Interviewer: The target is a T9SS type A sorting domain-containing protein from an Ignavibacteria bacterium.

Target sequence: MLENFPNPFNPSTNIRFELLRRDKIELRVYDMLGNLVDVVYSGFLNAGTHDFKWNAKNVASGVYVCKIYTGGLSYGRKMMLIK

Starting antibody Fv: VH: EVQLVESGGGLVQPGGSLRLSCAASGFTISSYAMSWVRQAPGKGLEWVANIIPVSGNTYYLDSLKGRFTISRDNAKNSLYLQMNSLRAEDTAVYYCARYVVPRSRSKFPWGQGTLVTVSS VL: DIQMTQSPSSLSASVGDRVTITCRASQGINDELAWYQQKPGKAPKLLLYAADKLESGVPSRFSGSGSGTDFTLTISSLQPEDFATYYCQQFFITPHTFGQGTKVEIK

This is the structural model for those sequences.
Amino acid sequence: MLENFPNPFNPSTNIRFELLRRDKIELRVYDMLGNLVDVVYSGFLNAGTHDFKWNAKNVASGVYVCKIYTGGLSYGRKMMLIK
Amino acid sequence: EVQLVESGGGLVQPGGSLRLSCAASGFTISSYAMSWVRQAPGKGLEWVANIIPVSGNTYYLDSLKGRFTISRDNAKNSLYLQMNSLRAEDTAVYYCARYVVPRSRSKFPWGQGTLVTVSS
Amino acid sequence: DIQMTQSPSSLSASVGDRVTITCRASQGINDELAWYQQKPGKAPKLLLYAADKLESGVPSRFSGSGSGTDFTLTISSLQPEDFATYYCQQFFITPHTFGQGTKVEIK
């Protein structure tokens, strides 16, 4: 499960997901045009629940998509930044 | 029109340093992830480094970490690659490019390249 | 690191031929793959992104398919300007590795 809270947010949100096993992951944020805005984390993580804070400084209000890449698949969640 | 123009290549001795520049026009460099990619003579393409637009985080090919530094200057709308402790195997054409974003449209994502030759 | 293996390393073909190039990832990369064309002395040119999405201005004779580990670039009817070297690149995790390249030569 991939989620963020608060949502909407200003200027930061916690992005939470669970890993079933240790894996190499990448947590990315894209804008609504599909441009890569940020890479919040890249590396190995153990099984369990993980939280990452994303601080959206220097970006405009709007919809963003966080995506987690792991196990050869990706999962996404829309996030609303209201400044 | 989107353009990237590399400069700063040349002949340098082993152990030397060189700074490559990439001037961007037609877009704001700080709004996009940017990459350096190199190609040794007669060889394939090799990813060198990325810089991320919001965080400014940098990522490098492991063998280059500690010797090469990617950076940008937003006021000059330019990307840089500082190369230290150069070795013969670093001889290549160096390209700057907008990071390929699978969901974003892209035009002219690569510069023309600048040649770096490392030899005695 | 993810290894990208292209096949074949080279091929000879005639104008009008259907050409197929494959790229295999050492682990799943979903659809995070791009294809490039490079002519001698020139910078690479993006052809496809997200495995099967055509870049603006690229002729429709180029197409891509695949997901996971096995990917294919197809040129439906080879043209004189298509004789070049083709590379795949994965964007799933860093380092964003390239395949070794496939040279397409005139028969």

Designer: All structures and binding effects here come from computation rather than measurement.

Interviewer: Numbering sequentially along the antibody's heavy chain (HC) and light chain (LC), what does HC I52Q in CDR-H2 do?

Designer: It ranks lower, so the starting design remains the parent, meaning the best so far. Glutamine makes the position more polar, but neither version has a reliable pose, so contacts cannot explain the result.

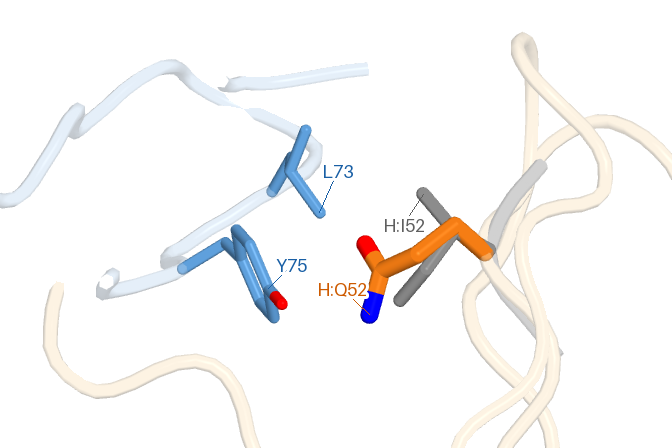
HC I52Q near target L73 and Y75, with the old binder laid onto the new pose, the old side chain gray, the new one orange and target residues blue. In every panel, a dashed line is a polar contact in that particular model; only those that persist from model to model count as bonds in the text.

Interviewer: What about HC V101T in CDR-H3 together with LC I93L in CDR-L3?

Designer: The pair is predicted to be neutral and is not kept. A pose does emerge: HC T101 hydrogen-bonds to the target's G72 backbone and rests against G72 and L73, while LC L93 meets target V65, G76 and K78. These contacts bring no predicted advantage.

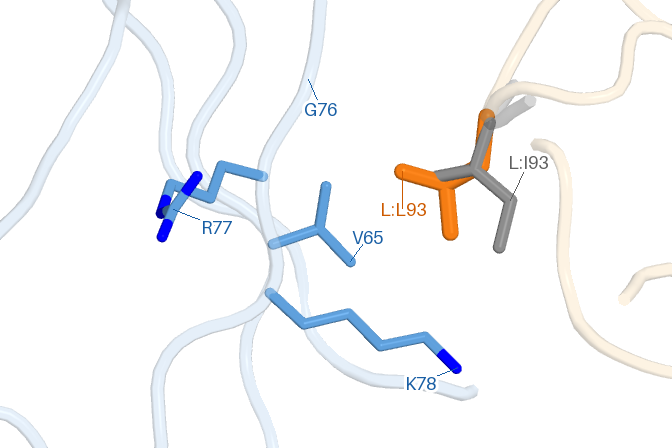
LC I93L beside target V65, G76, R77 and K78, with the old binder laid onto the new pose.

Interviewer: And LC E32I, in CDR-L1?

Designer: That replacement is expected to reduce affinity. It trades a negative charge for a hydrophobic branch, but with the pose uncertain before and after, the cause is unclear.

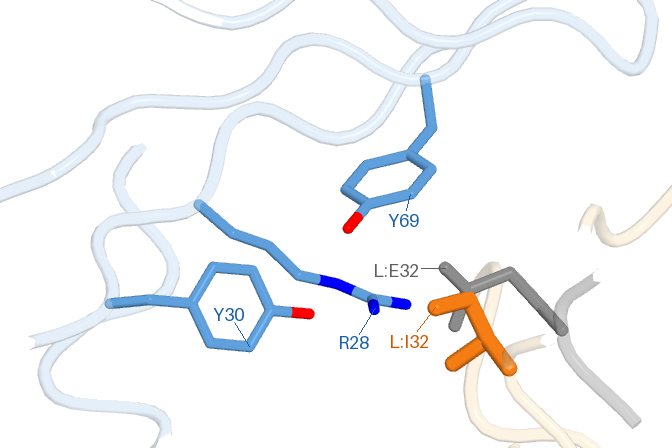
LC E32I with target R28, Y30 and Y69.

Interviewer: How do LC F92Y and T94F fare together in CDR-L3?

Designer: They rank far higher, giving a new parent with a defined pose. LC Y92 lies against target Y69 and G72 and hydrogen-bonds to the backbone of T70, G72 and L73, while its own backbone bonds to R28. Tyrosine plausibly suits this loop by offering both a ring and a hydroxyl. LC F94 packs against target E26 and bonds to it through its backbone. This trial alone cannot divide the credit.

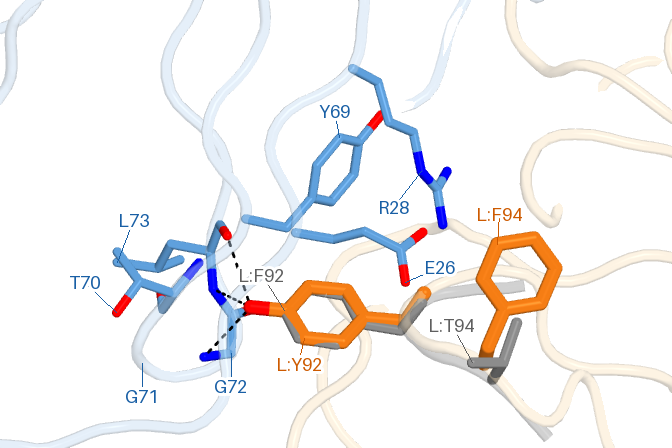
LC F92Y and T94F with target E26, R28 and the loop from Y69 to L73.

Interviewer: What happens next door, with LC F91S?

Designer: It is predicted to be deleterious. Serine retains the backbone hydrogen bond to target R28, so the contacts do not explain this. Perhaps the ring supports the antibody's own loops.

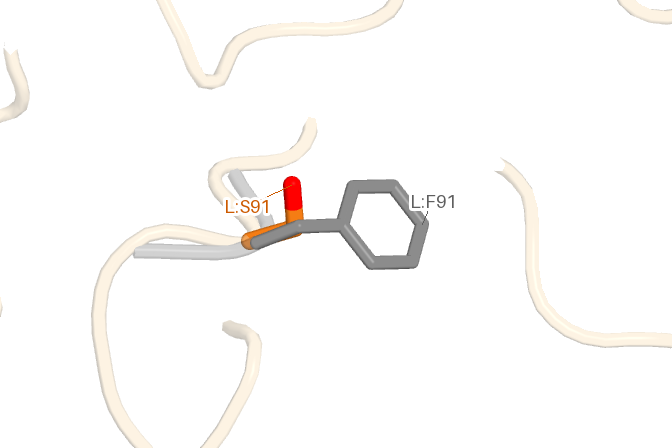
LC F91S, with no target residue close enough to be drawn.

Interviewer: And LC Y92M?

Designer: Methionine is expected to reduce affinity greatly. The tyrosine's packing and hydrogen bonds along the target's Y69 to L73 loop give way to an uncertain pose. A flexible hydrophobic chain apparently cannot stand in for the ring and hydroxyl.

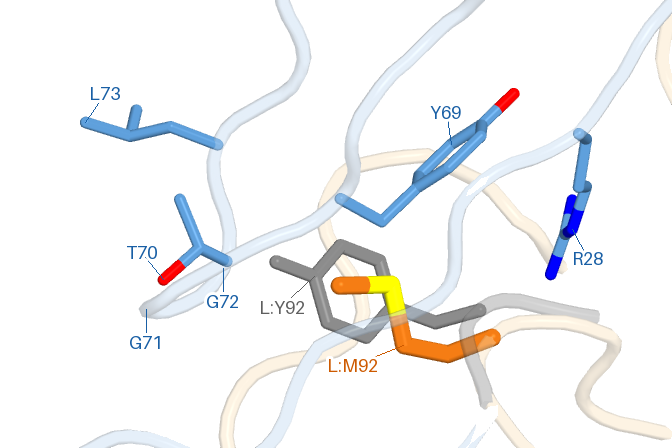
LC Y92M with target R28 and Y69 to L73.

Interviewer: Where does LC N30L, in CDR-L1, rank?

Designer: Far lower. The asparagine has a backbone-to-backbone hydrogen bond with target G72, packs against L73 and bonds to S74. Leucine touches all of these and Y69, but the hydrogen bonds vanish, suggesting that packing alone is insufficient here. Elsewhere, LC D1 gains a salt bridge with target K24, and HC Y32 leaves target N35.

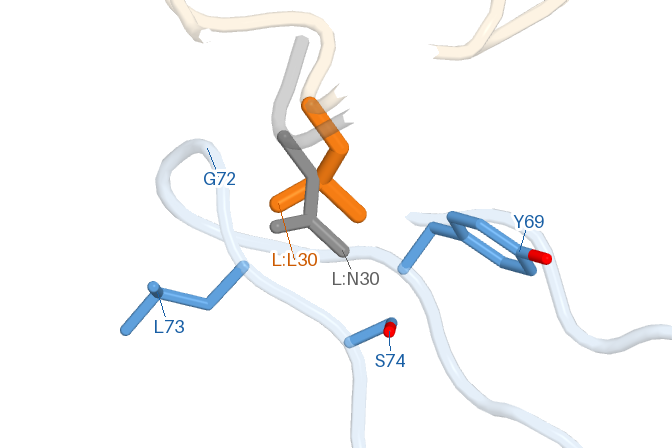
LC N30L with target Y69, G72, L73 and S74.

Interviewer: Suppose LC F94T restores the original threonine?

Designer: The reversal is predicted to be strongly deleterious. Packing against target E26 disappears, the backbone bond shifts from E26 to K24, and HC V101 loses target L36. So LC Y92 alone does not deliver the earlier gain, and position 94 may help seat the wider interface.

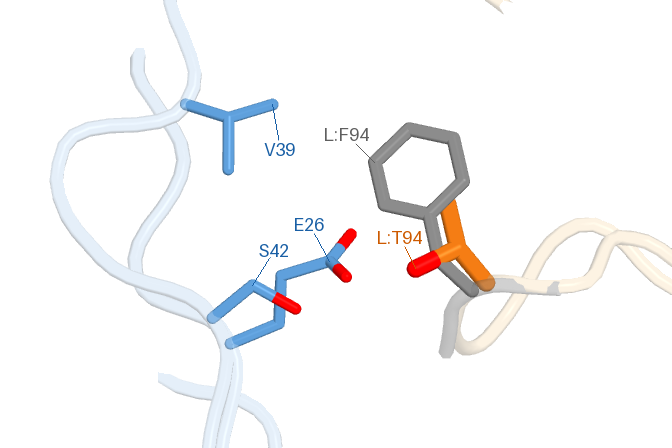
LC F94T with target E26, V39 and S42.

Interviewer: Back in CDR-H2, what does HC P53V do?

Designer: It ranks far lower. Proline sits against target V37, whereas with valine the pose becomes unreliable. Both are hydrophobic, so proline's constraint on the loop's shape is probably what counts.

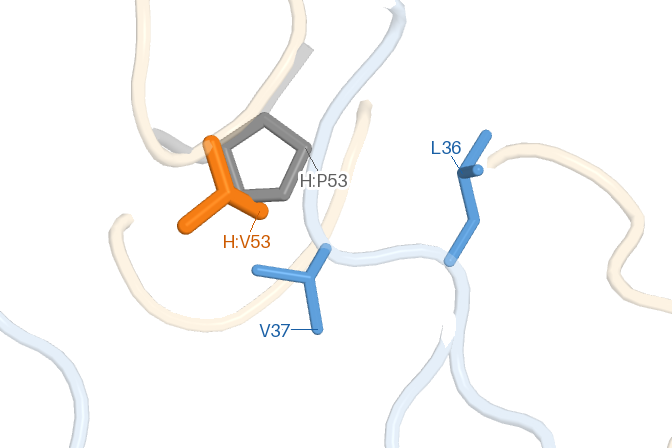
HC P53V with target L36 and V37.

Interviewer: And HC Y59H, in the same CDR?

Designer: A large reduction in affinity is expected. Tyrosine leans on target V39, while histidine makes no lasting contact. Its smaller, more polar ring may cover that hydrophobic spot poorly.

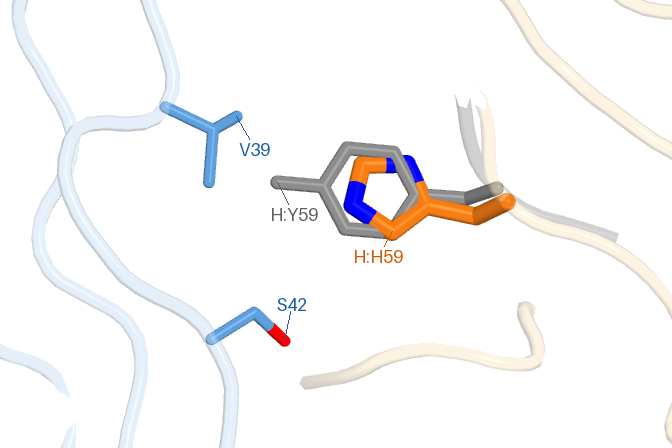
HC Y59H with target V39 and S42.

Interviewer: How does LC N30P compare with the parent?

Designer: It is predicted to be strongly deleterious. Proline touches target G72 and L73, but the hydrogen bonds to G72 and S74 are gone. It has neither a backbone NH nor a polar side chain, so, like leucine, it seems to offer packing where polar bonds are favored.

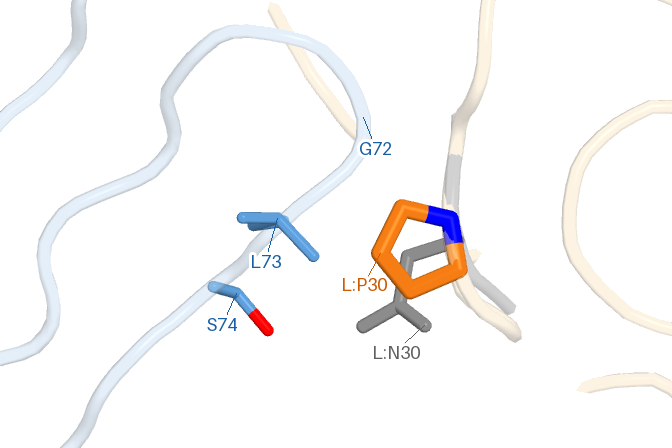
LC N30P with target G72, L73 and S74.

Interviewer: What about HC Y99R, in CDR-H3?

Designer: This is expected to enhance affinity and becomes the parent. Arginine preserves tyrosine's packing against target L36 and adds a salt bridge with E26, which may outweigh the positive R28 nearby. Other contacts move too. LC D1 pairs with target K24, while HC Y32 leaves target N35, LC E32 loses its hydrogen bond to target Y69, and LC F94 its backbone bond to target E26.

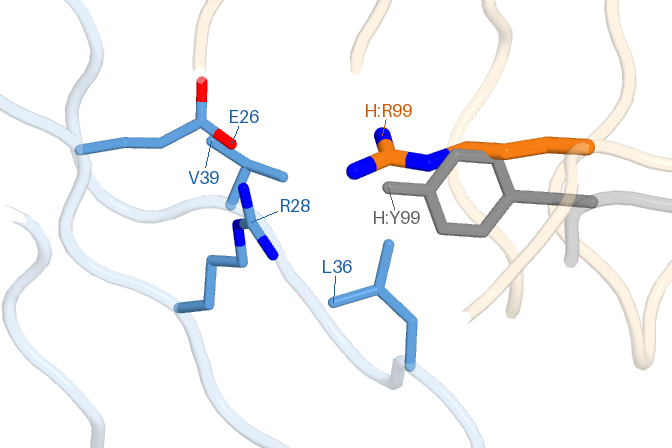
HC Y99R with target E26, R28, L36 and V39.

Interviewer: And combining LC G28A in CDR-L1 with LC Y92E?

Designer: The combination ranks far lower. In the parent, the glycine grazes target G72 and the tyrosine grips the surrounding loop; afterward, no dependable pose remains. Losing the tyrosine is a plausible cause, given the methionine result, but the replacements are not separated here.

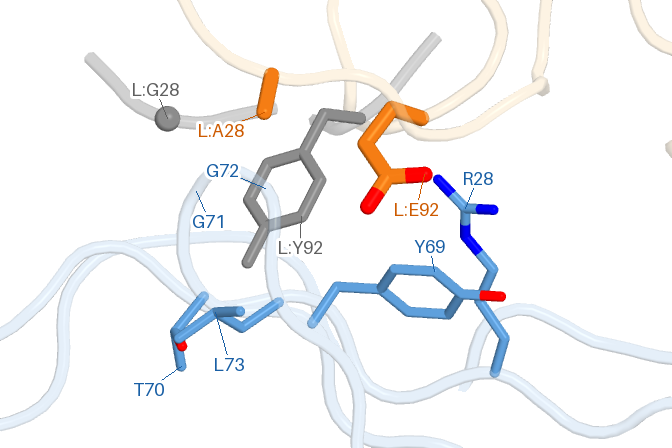
LC G28A and Y92E with target R28 and Y69 to L73.

Interviewer: What does LC Y92R do on its own?

Designer: It is predicted to be deleterious. Arginine keeps the backbone bond to target R28 and the packing on Y69, but bonds to the G71 backbone instead of T70, G72 and L73. LC N30 also loses its backbone bond with target G72, and LC F94 its packing on target E26. A long hydrogen-bond donor seems to mimic tyrosine only partly.

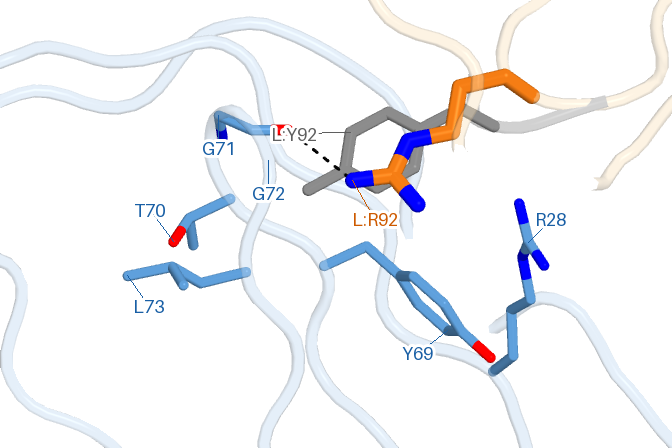
LC Y92R with target R28 and Y69 to L73.

Interviewer: And LC G28Q?

Designer: It ranks lower. Glutamine presses against target G72, which glycine only brushes, yet LC N30 loses its backbone bond to that same residue. The added bulk may nudge the loops out of alignment.

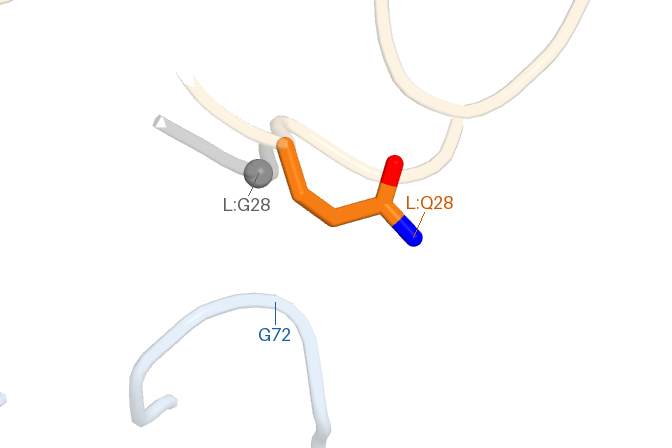
LC G28Q with target G72.

Interviewer: How does LC I93L fare by itself on this parent?

Designer: It is predicted to be beneficial and is carried forward. Both isomers pack against target K24 and I25, so the contacts show no clear reason, though leucine's shape may fit better. Its earlier neutral trial involved another pose and an accompanying replacement.

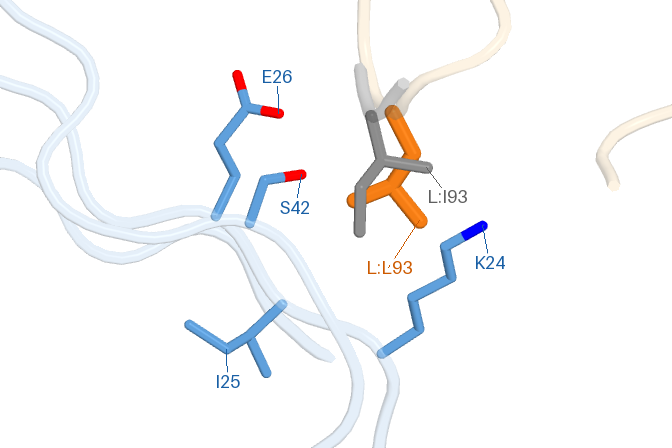
LC I93L with target K24, I25, E26 and S42.

Interviewer: What follows from HC R103G, in CDR-H3?

Designer: Affinity is expected to fall. Arginine sits near the target's positive K67, and glycine has no persistent contact. Removing like charges would ordinarily help, so the contacts do not account for this. Glycine may make the loop too flexible.

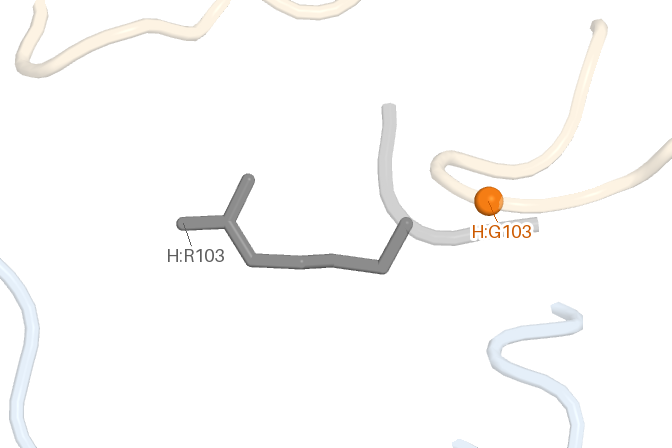
HC R103G with the old binder laid onto the new pose and no target residue close enough to be drawn.

Interviewer: And LC F94P?

Designer: It is predicted to be neutral, so the parent stays. Proline keeps the backbone bond to target K24 but gives up packing on E26 and S42. HC N57 gains a bond to the target's V39 backbone, while HC R99 loses its E26 salt bridge and L36 packing. Neither that bridge nor the aromatic ring appears indispensable. Proline may compensate by stiffening the loop as threonine cannot, although threonine was tried on an earlier parent.

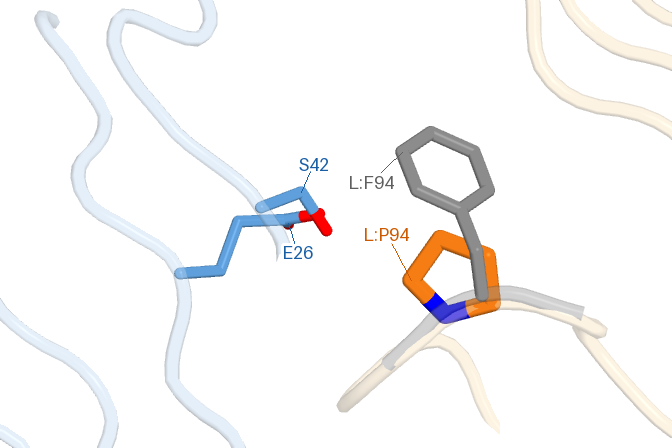
LC F94P with target E26 and S42.

Interviewer: Which design comes out best overall?

Designer: The one carrying HC Y99R and LC F92Y, I93L and T94F. It ranks far higher than the start and has a confidently predicted interface.

Final sequence: VH: EVQLVESGGGLVQPGGSLRLSCAASGFTISSYAMSWVRQAPGKGLEWVANIIPVSGNTYYLDSLKGRFTISRDNAKNSLYLQMNSLRAEDTAVYYCARRVVPRSRSKFPWGQGTLVTVSS VL: DIQMTQSPSSLSASVGDRVTITCRASQGINDELAWYQQKPGKAPKLLLYAADKLESGVPSRFSGSGSGTDFTLTISSLQPEDFATYYCQQFYLFPHTFGQGTKVEIK

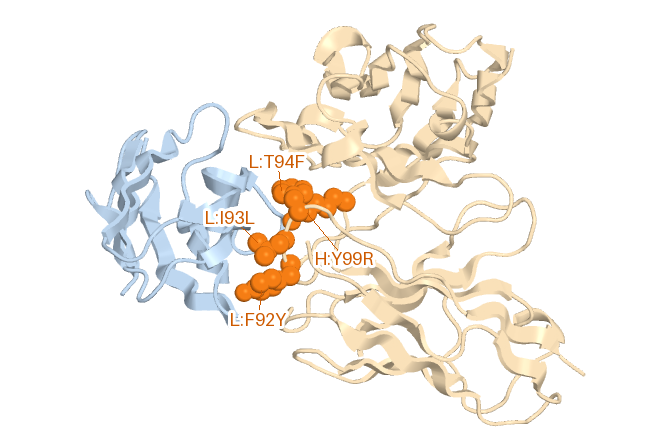
The whole final complex, with the target pale blue, the binder pale orange and side chains that differ from the start as orange spheres.

Interviewer: What does this target want from a binder?

Designer: The predictions favor hydrogen bonding around the target's G72 loop, with tyrosine at LC 92, asparagine at LC 30 and room left by glycine at LC 28. Along target K24 to E26, they favor leucine at LC 93 and phenylalanine or proline at LC 94. Target R28 pairs with the acidic LC E32 and bonds to the backbone of LC F91 and Y92.

On the heavy chain, they favor arginine at 99, reaching target E26 and L36, with proline at 53 and tyrosine at 59 along the target's V37 to S42 stretch. HC I52 and V101 add hydrophobic packing, and HC S55, S104 and S106 bond to target D38 or N35, though the serines are untested.

The predictions argue against trading the G72 loop's hydrogen bonds for packing alone, returning threonine to LC 94, or shrinking LC F91 or HC R103 merely because their side chains seem to offer the target little.